Client: My target is an antibiotic biosynthesis monooxygenase: MIVRIWRGWTTPANADAYEALLKGEVFPGIFAKRVDGFEAIELLRRDDGDEVEFTTLMWFRDLDAVKAFAGHDYEAAYVPVAARRILKRFDDRSRHHERRAREVPEQRETGKG

My starting antibody Fv is: VH: QVQLQESGPGLVAPSQSLSITCTVSGFSLAYTDMNWVRQPPGKGLEWLGMITFLGTKYYNSALKSRLSISKDNSKSQVFLKMNSLHTDDTARYYCARELFTDSFYWGQGTTLTVSS VL: DIVLTQSPASLSASVGETVTITCRASGNIGDILAWYQQKQGKSPQLLVYSASNLADGVPSRFSGSGSGTQYSLKINSLQPEDFGSYYCQHPSVSPTTFGGGTKLEIK

The two are predicted to dock like this:
């Protein structure tokens, strides 16, 4: 599993609108591409005083899936013009990390409880 | 299905004002930037202006003093107003949905003729 | 503001020929360039976005290329339905700009 990490920042006044743009337009557009090996996207938000930070985590099966999504220069970030109009600043390049472990605690059994 | 339909007066006298309505369906104006473009007969495309999903407006600088763009999200409508019409404002007027691919999805367009 | 210079302004060609239309930007536009086809009496239809990505449903005989300030649309093996006008566009924060257009006519 490869995670593709990108960050963008808005003013506090624009944060809710930007989140809505991502969920309502950008993420559905990405899903519509049906890229083989694209597994999931997570959106993280941090309110940080005079800025609001958004982090997207896109999960891919392998680097070939990342290249199928992003092209040969796969580290270049894709930032639509609509997003550029609302963002204060953003990463020009996305970072990629190989997932080496994912550990989940044993769940408590409620039916035996 | 995504649809954009422009409607306007068709024929207007010089010095009067234009009002065109773009009615949309299949997507939300709350999340979409909308553009206006015109095309005089036999000529190219001229961008007029846009309204962002937040309501911020941008206009072609050469026409800015005569243009007003607004919208009503609850009615799924975008409005273009243009004052002080001249005969060279005769054109087909389009509204366009801005896509995340940095491209436009175009309405059918409506023809305005400015004639005395 | 970016100015797009599209050439040629008009072009005559026969069915089966290959044609190339160019779009030159007054500054680097970072591959933020779309191509549209407009048939007479119709609205523009997207062919290519981001300089080289073919839109859904567009025949593979169309291709976009280029970088920086120089971009091209190539149409291999022209078909009767390909005749019409073609426009390049640079969408930007403000304003969006269009090339002057290329009218492709049957010879």

Where do they meet?

Consultant: At a mostly helical site spanning target N14 to K33 and Y78 to I86, with hydrophobic patches beside charged E25 and R85. Antibody residues carry H: or L: for heavy or light chain, each numbered sequentially; target residues have no prefix. All structures and binding changes here are a model's predictions, not measurements.

Client: What about H:F100->W in CDR-H3 with L:P91->I in CDR-L3?

Consultant: H:F100 touches G29 and K33 and makes a backbone hydrogen bond to Y78; L:P91 grazes V81. The mutant ranks higher and becomes the best design so far. Tryptophan adds packing against E25, V26, I30 and Y78, while L:I91 and L:I32 meet V81. The extra burial probably outweighs lost light-chain hydrogen bonds to R85.

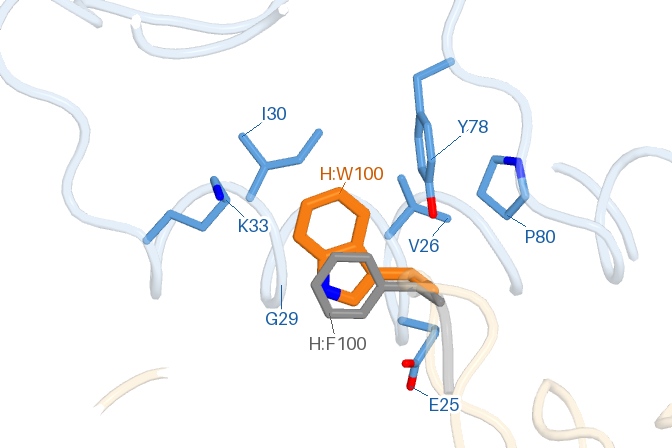
H:F100->W near V26, I30 and Y78, with the old side chain gray, the new orange and target residues blue. Dashes in these pictures mark polar contacts in a single prediction; the text counts only contacts that most of the models share.

Client: From there, H:E98->K in CDR-H3 with L:I91->P?

Consultant: H:E98 forms a salt bridge with R85, and L:I91 rests against V81. The pair is predicted to be very damaging. Lysine puts positive charge beside R85 and proline largely releases V81, so repulsion and lost packing may both contribute.

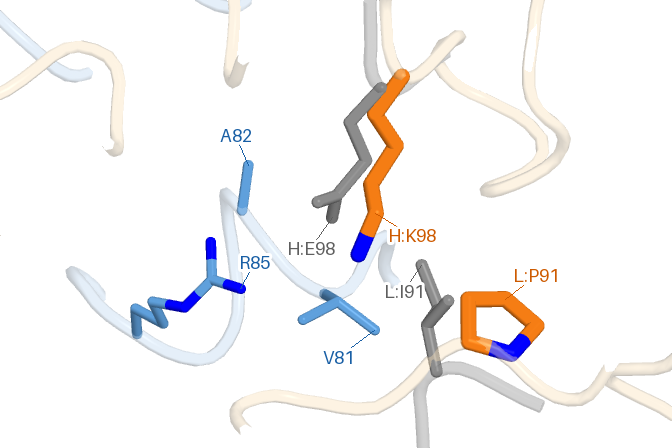
H:E98->K and L:I91->P with V81, A82 and R85.

Client: H:R97->L in CDR-H3, L:I32->M in CDR-L1 and framework L:Y49->W?

Consultant: The originals respectively pair with E25, touch V81 and hydrogen-bond to K33. This ranks far worse. The model cannot place the antibody reliably; removing two polar partners is one possible cause.

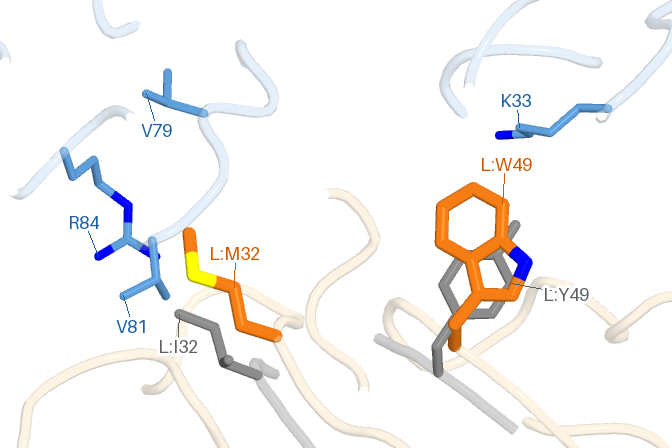
L:I32->M and L:Y49->W with K33 and V81.

Client: H:Y31->V in CDR-H1, with H:L54->I and H:T56->D in CDR-H2?

Consultant: H:Y31 lies against A20, G24 and E25, H:L54 meets I86, and H:T56 has no consistent partner. The trio is predicted to be advantageous and is carried forward. Valine also reaches L21, isoleucine keeps I86, aspartate stays free, and H:D102 gains a hydrogen bond to Y78. The fit may be snugger, though no single substitution can take credit.

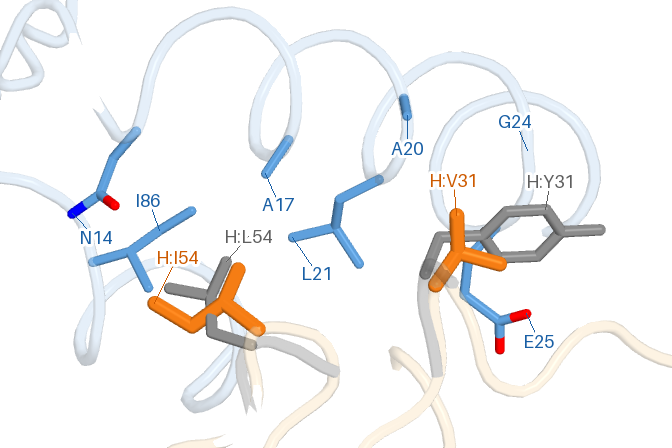
H:Y31->V and H:L54->I with A20, L21 and I86.

Client: H:V31->I with H:T101->H in CDR-H3?

Consultant: Valine covers A20, L21, G24 and E25; threonine only brushes Y78. The substitutions are predicted to be tolerated, without gain, and are not kept. Isoleucine holds all but E25 and histidine stays peripheral, which may explain the tie.

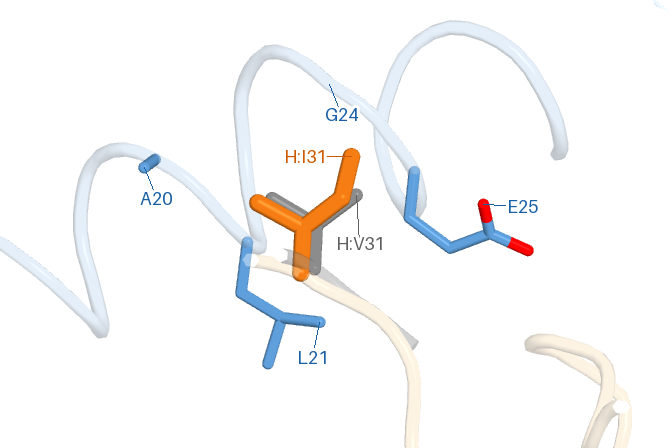
H:V31->I beside A20, L21, G24 and E25.

Client: H:T32->F in CDR-H1 with H:D102->T in CDR-H3?

Consultant: H:T32 grazes E25. H:D102 touches P80 and V81, hydrogen-bonding to Y78 and the V81 backbone. By the model, this mutant is far less likely to bind. Its placement is uncertain, but the ring may crowd E25, and threonine may miss aspartate's hydrogen bonds.

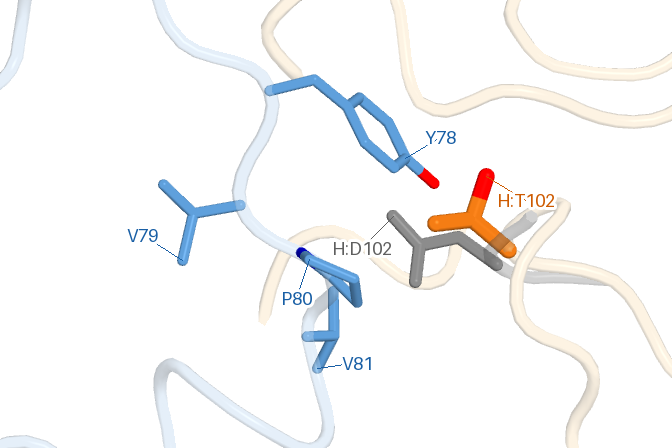
H:D102->T overlaid on the earlier design's pose, near Y78, P80 and V81.

Client: H:T32->K and H:R97->Y, plus H:M50->W in CDR-H2?

Consultant: H:T32 borders E25, H:R97 pairs with it, and H:M50 leans on R85. The result ranks far lower, with no dependable structure. Tyrosine cannot supply arginine's charge, and the added bulk elsewhere may fit poorly.

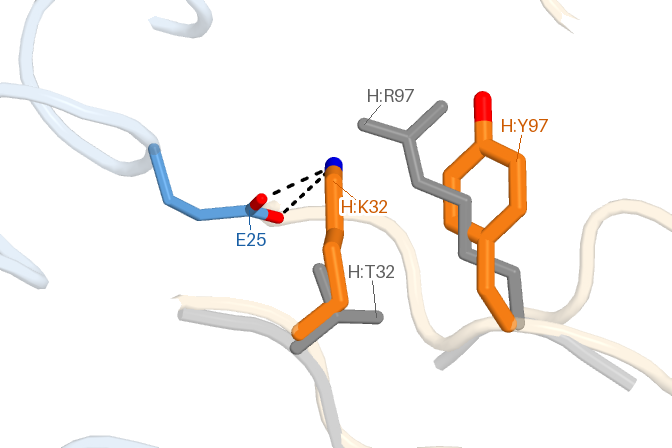
H:T32->K and H:R97->Y beside E25.

Client: H:D33->F in CDR-H1 with H:F53->L in CDR-H2?

Consultant: H:D33 makes a salt bridge to R85, while H:F53 covers A17, L21 and I86. Together the changes are predicted to destabilize the complex greatly. No clear arrangement emerges; I suspect the ring replacing an acid beside R85.

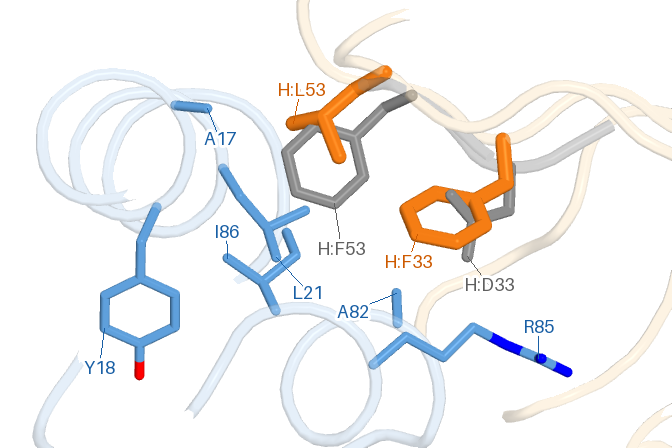
H:F53->L and H:D33->F with L21, R85 and I86.

Client: H:V31->L with H:F53->I?

Consultant: Both old residues touch L21 and its surroundings. The ranking is about level, so the best design so far stands. Leucine loses L21 and isoleucine loses A17 but holds L21 and I86, while H:I54 gains N14. An aliphatic side chain apparently suffices at H:53.

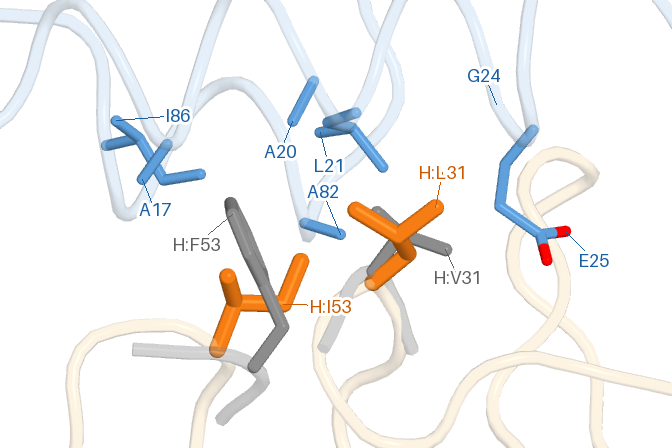
H:V31->L and H:F53->I with A20, L21 and I86.

Client: H:F53->Y with H:D102->P?

Consultant: Phenylalanine occupies the L21 and I86 patch; aspartate bonds to Y78 and V81. This ranks far worse and has no trustworthy pose. Proline lacks the carboxylate and may distort the loop, while tyrosine's hydroxyl may suit the nonpolar patch poorly.

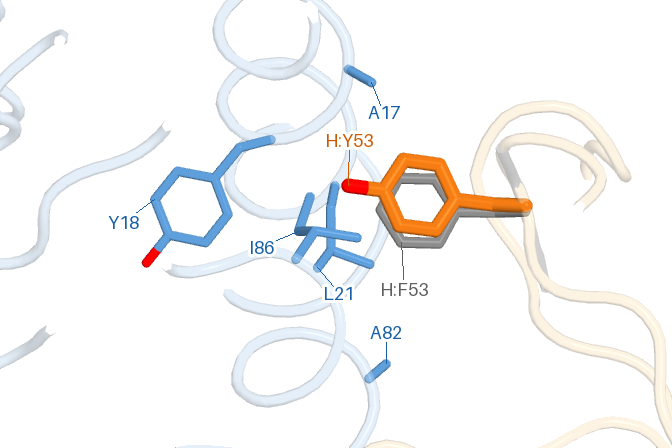
H:F53->Y overlaid on the earlier design's pose, near A17, L21 and I86.

Client: H:F53->A, L:I32->G and, in CDR-L2, L:S50->N?

Consultant: H:F53 fills that same patch, L:I32 meets V81, and L:S50 skims Y78. The mutant ranks lower. Alanine and glycine lose their contacts, and asparagine's new packing against Y78 seemingly cannot repay the uncovered hydrophobic surface.

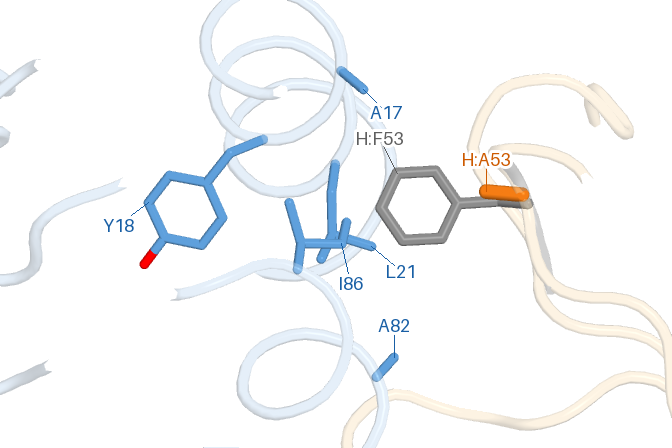
H:F53->A facing A17, L21 and I86.

Client: H:T32->V with H:W100->F?

Consultant: Threonine hardly reaches E25; tryptophan spans V26, G29, I30, K33 and Y78. The predicted effect is about neutral, and neither is kept. Valine now packs against E25, perhaps offsetting phenylalanine's smaller footprint of G29, I30 and the backbone bond to Y78.

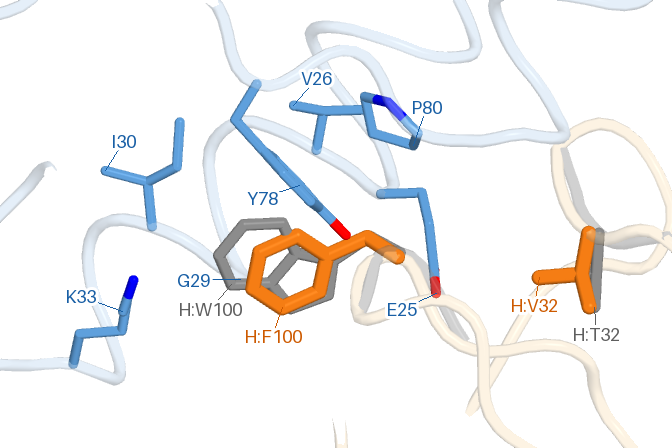
H:W100->F and H:T32->V with E25, G29, I30 and Y78.

Client: H:T32->F with H:T101->Q?

Consultant: These threonines lightly touch E25 and Y78, respectively. Replacing them this way is predicted to be severely damaging. Glutamine stays marginal, but phenylalanine presses against E25 and the H:R97 salt bridge disappears. The ring probably disrupts that pairing.

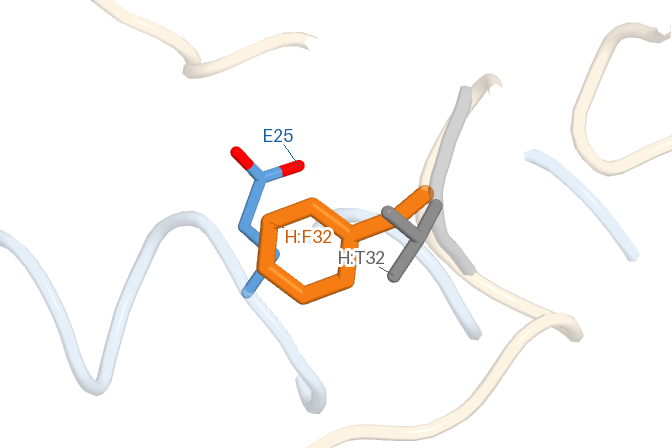
H:T32->F next to E25.

Client: H:I54->L with L:I91->N?

Consultant: The isoleucines contact I86 and V81, respectively. This mutant is less likely to bind, by the model. Leucine retains I86, but asparagine only grazes V81 and R85, and L:I32 loses V81. A polar residue probably weakens that hydrophobic cluster.

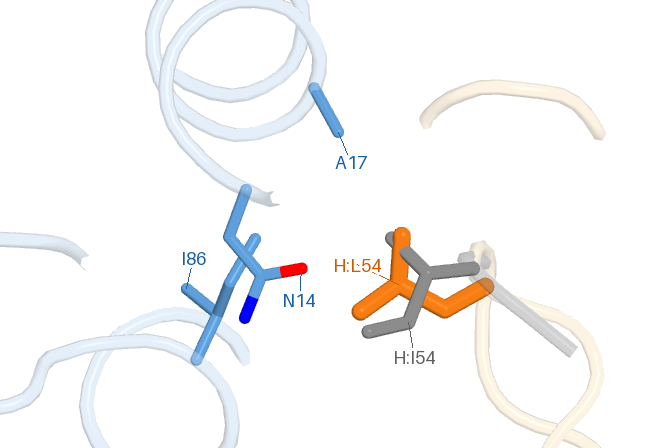
H:I54->L near N14, A17 and I86.

Client: H:F53->L with L:I91->L?

Consultant: H:F53 sits on A17, L21 and I86, and L:I91 on V81. The pair ranks better and becomes the best design so far. H:L53 keeps L21 and I86, while L:L91 scarcely reaches V81, so the contacts don't explain the gain. It does point to H:D33->F as the earlier problem alongside H:F53->L.

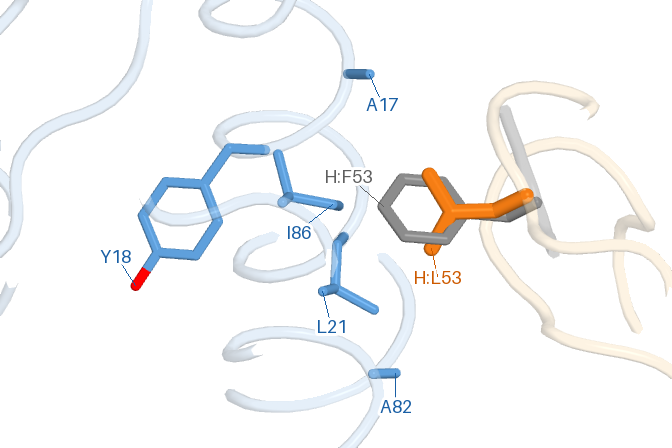
H:F53->L among A17, L21 and I86.

Client: H:D33->Q with H:W100->Y?

Consultant: Aspartate touches A82 and pairs with R85; tryptophan stretches from the V26 helix to Y78. The mutant is predicted to destabilize the complex strongly. Glutamine keeps A82 without the salt bridge, and tyrosine packs only against V26 and G29. Since a smaller ring at H:100 is tolerated in another mutant, the lost charge is the likelier cause.

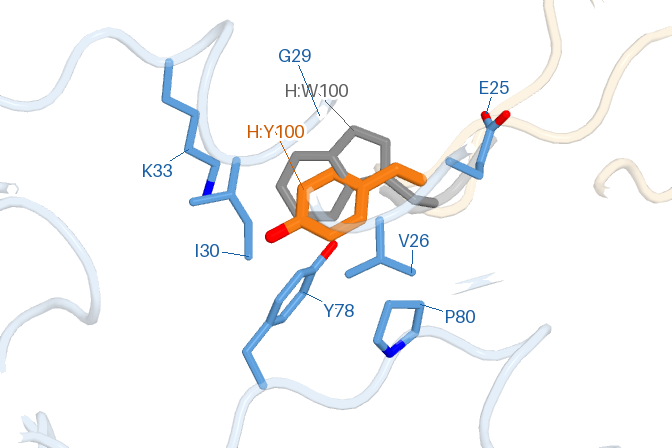
H:W100->Y with V26, G29, I30 and Y78.

Client: H:M50->Q, H:T101->M and H:D102->M?

Consultant: H:M50 lies along R85, H:T101 brushes Y78, and H:D102 hydrogen-bonds to Y78 and V81. This ranks far lower, without a reliable pose. Losing aspartate's bonds is a plausible reason, though the other substitutions may contribute.

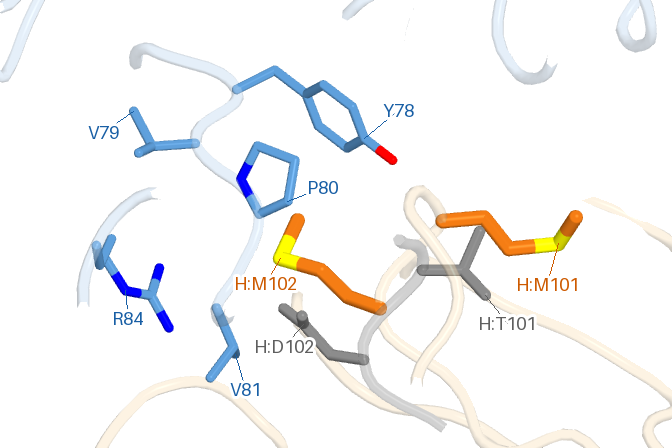
H:D102->M and H:T101->M with Y78, P80 and V81.

Client: Which design comes out best?

Consultant: The one carrying H:Y31->V, H:F53->L, H:L54->I, H:T56->D, H:F100->W and L:P91->L. It ranks far above the start and has a confidently predicted interface.

Its sequence is: VH: QVQLQESGPGLVAPSQSLSITCTVSGFSLAVTDMNWVRQPPGKGLEWLGMITLIGDKYYNSALKSRLSISKDNSKSQVFLKMNSLHTDDTARYYCARELWTDSFYWGQGTTLTVSS VL: DIVLTQSPASLSASVGETVTITCRASGNIGDILAWYQQKQGKSPQLLVYSASNLADGVPSRFSGSGSGTQYSLKINSLQPEDFGSYYCQHLSVSPTTFGGGTKLEIK

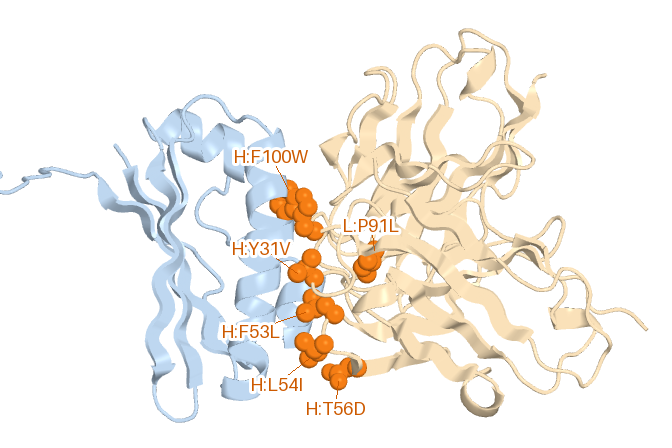
The final complex, target pale blue and antibody pale orange, with changed side chains as orange spheres.

Client: So what does this target want from a binder?

Consultant: The predictions favor complementary charges: H:D33 and H:E98 at R85, with H:M50 alongside, and H:R97 at E25. They also favor H:D102 hydrogen-bonding to Y78 and the V81 backbone. Every mutant altering one of these ranks far worse, though always with accompanying substitutions.

Around them, the model prefers hydrophobic packing: a modest aliphatic residue at H:31, leucine at H:53 against L21 and I86, an aromatic such as tryptophan at H:100, and aliphatic residues at L:32 and L:91 near V81. It suggests avoiding positive charge beside R85, bulk at H:32, and tiny or polar side chains over the hydrophobic patches.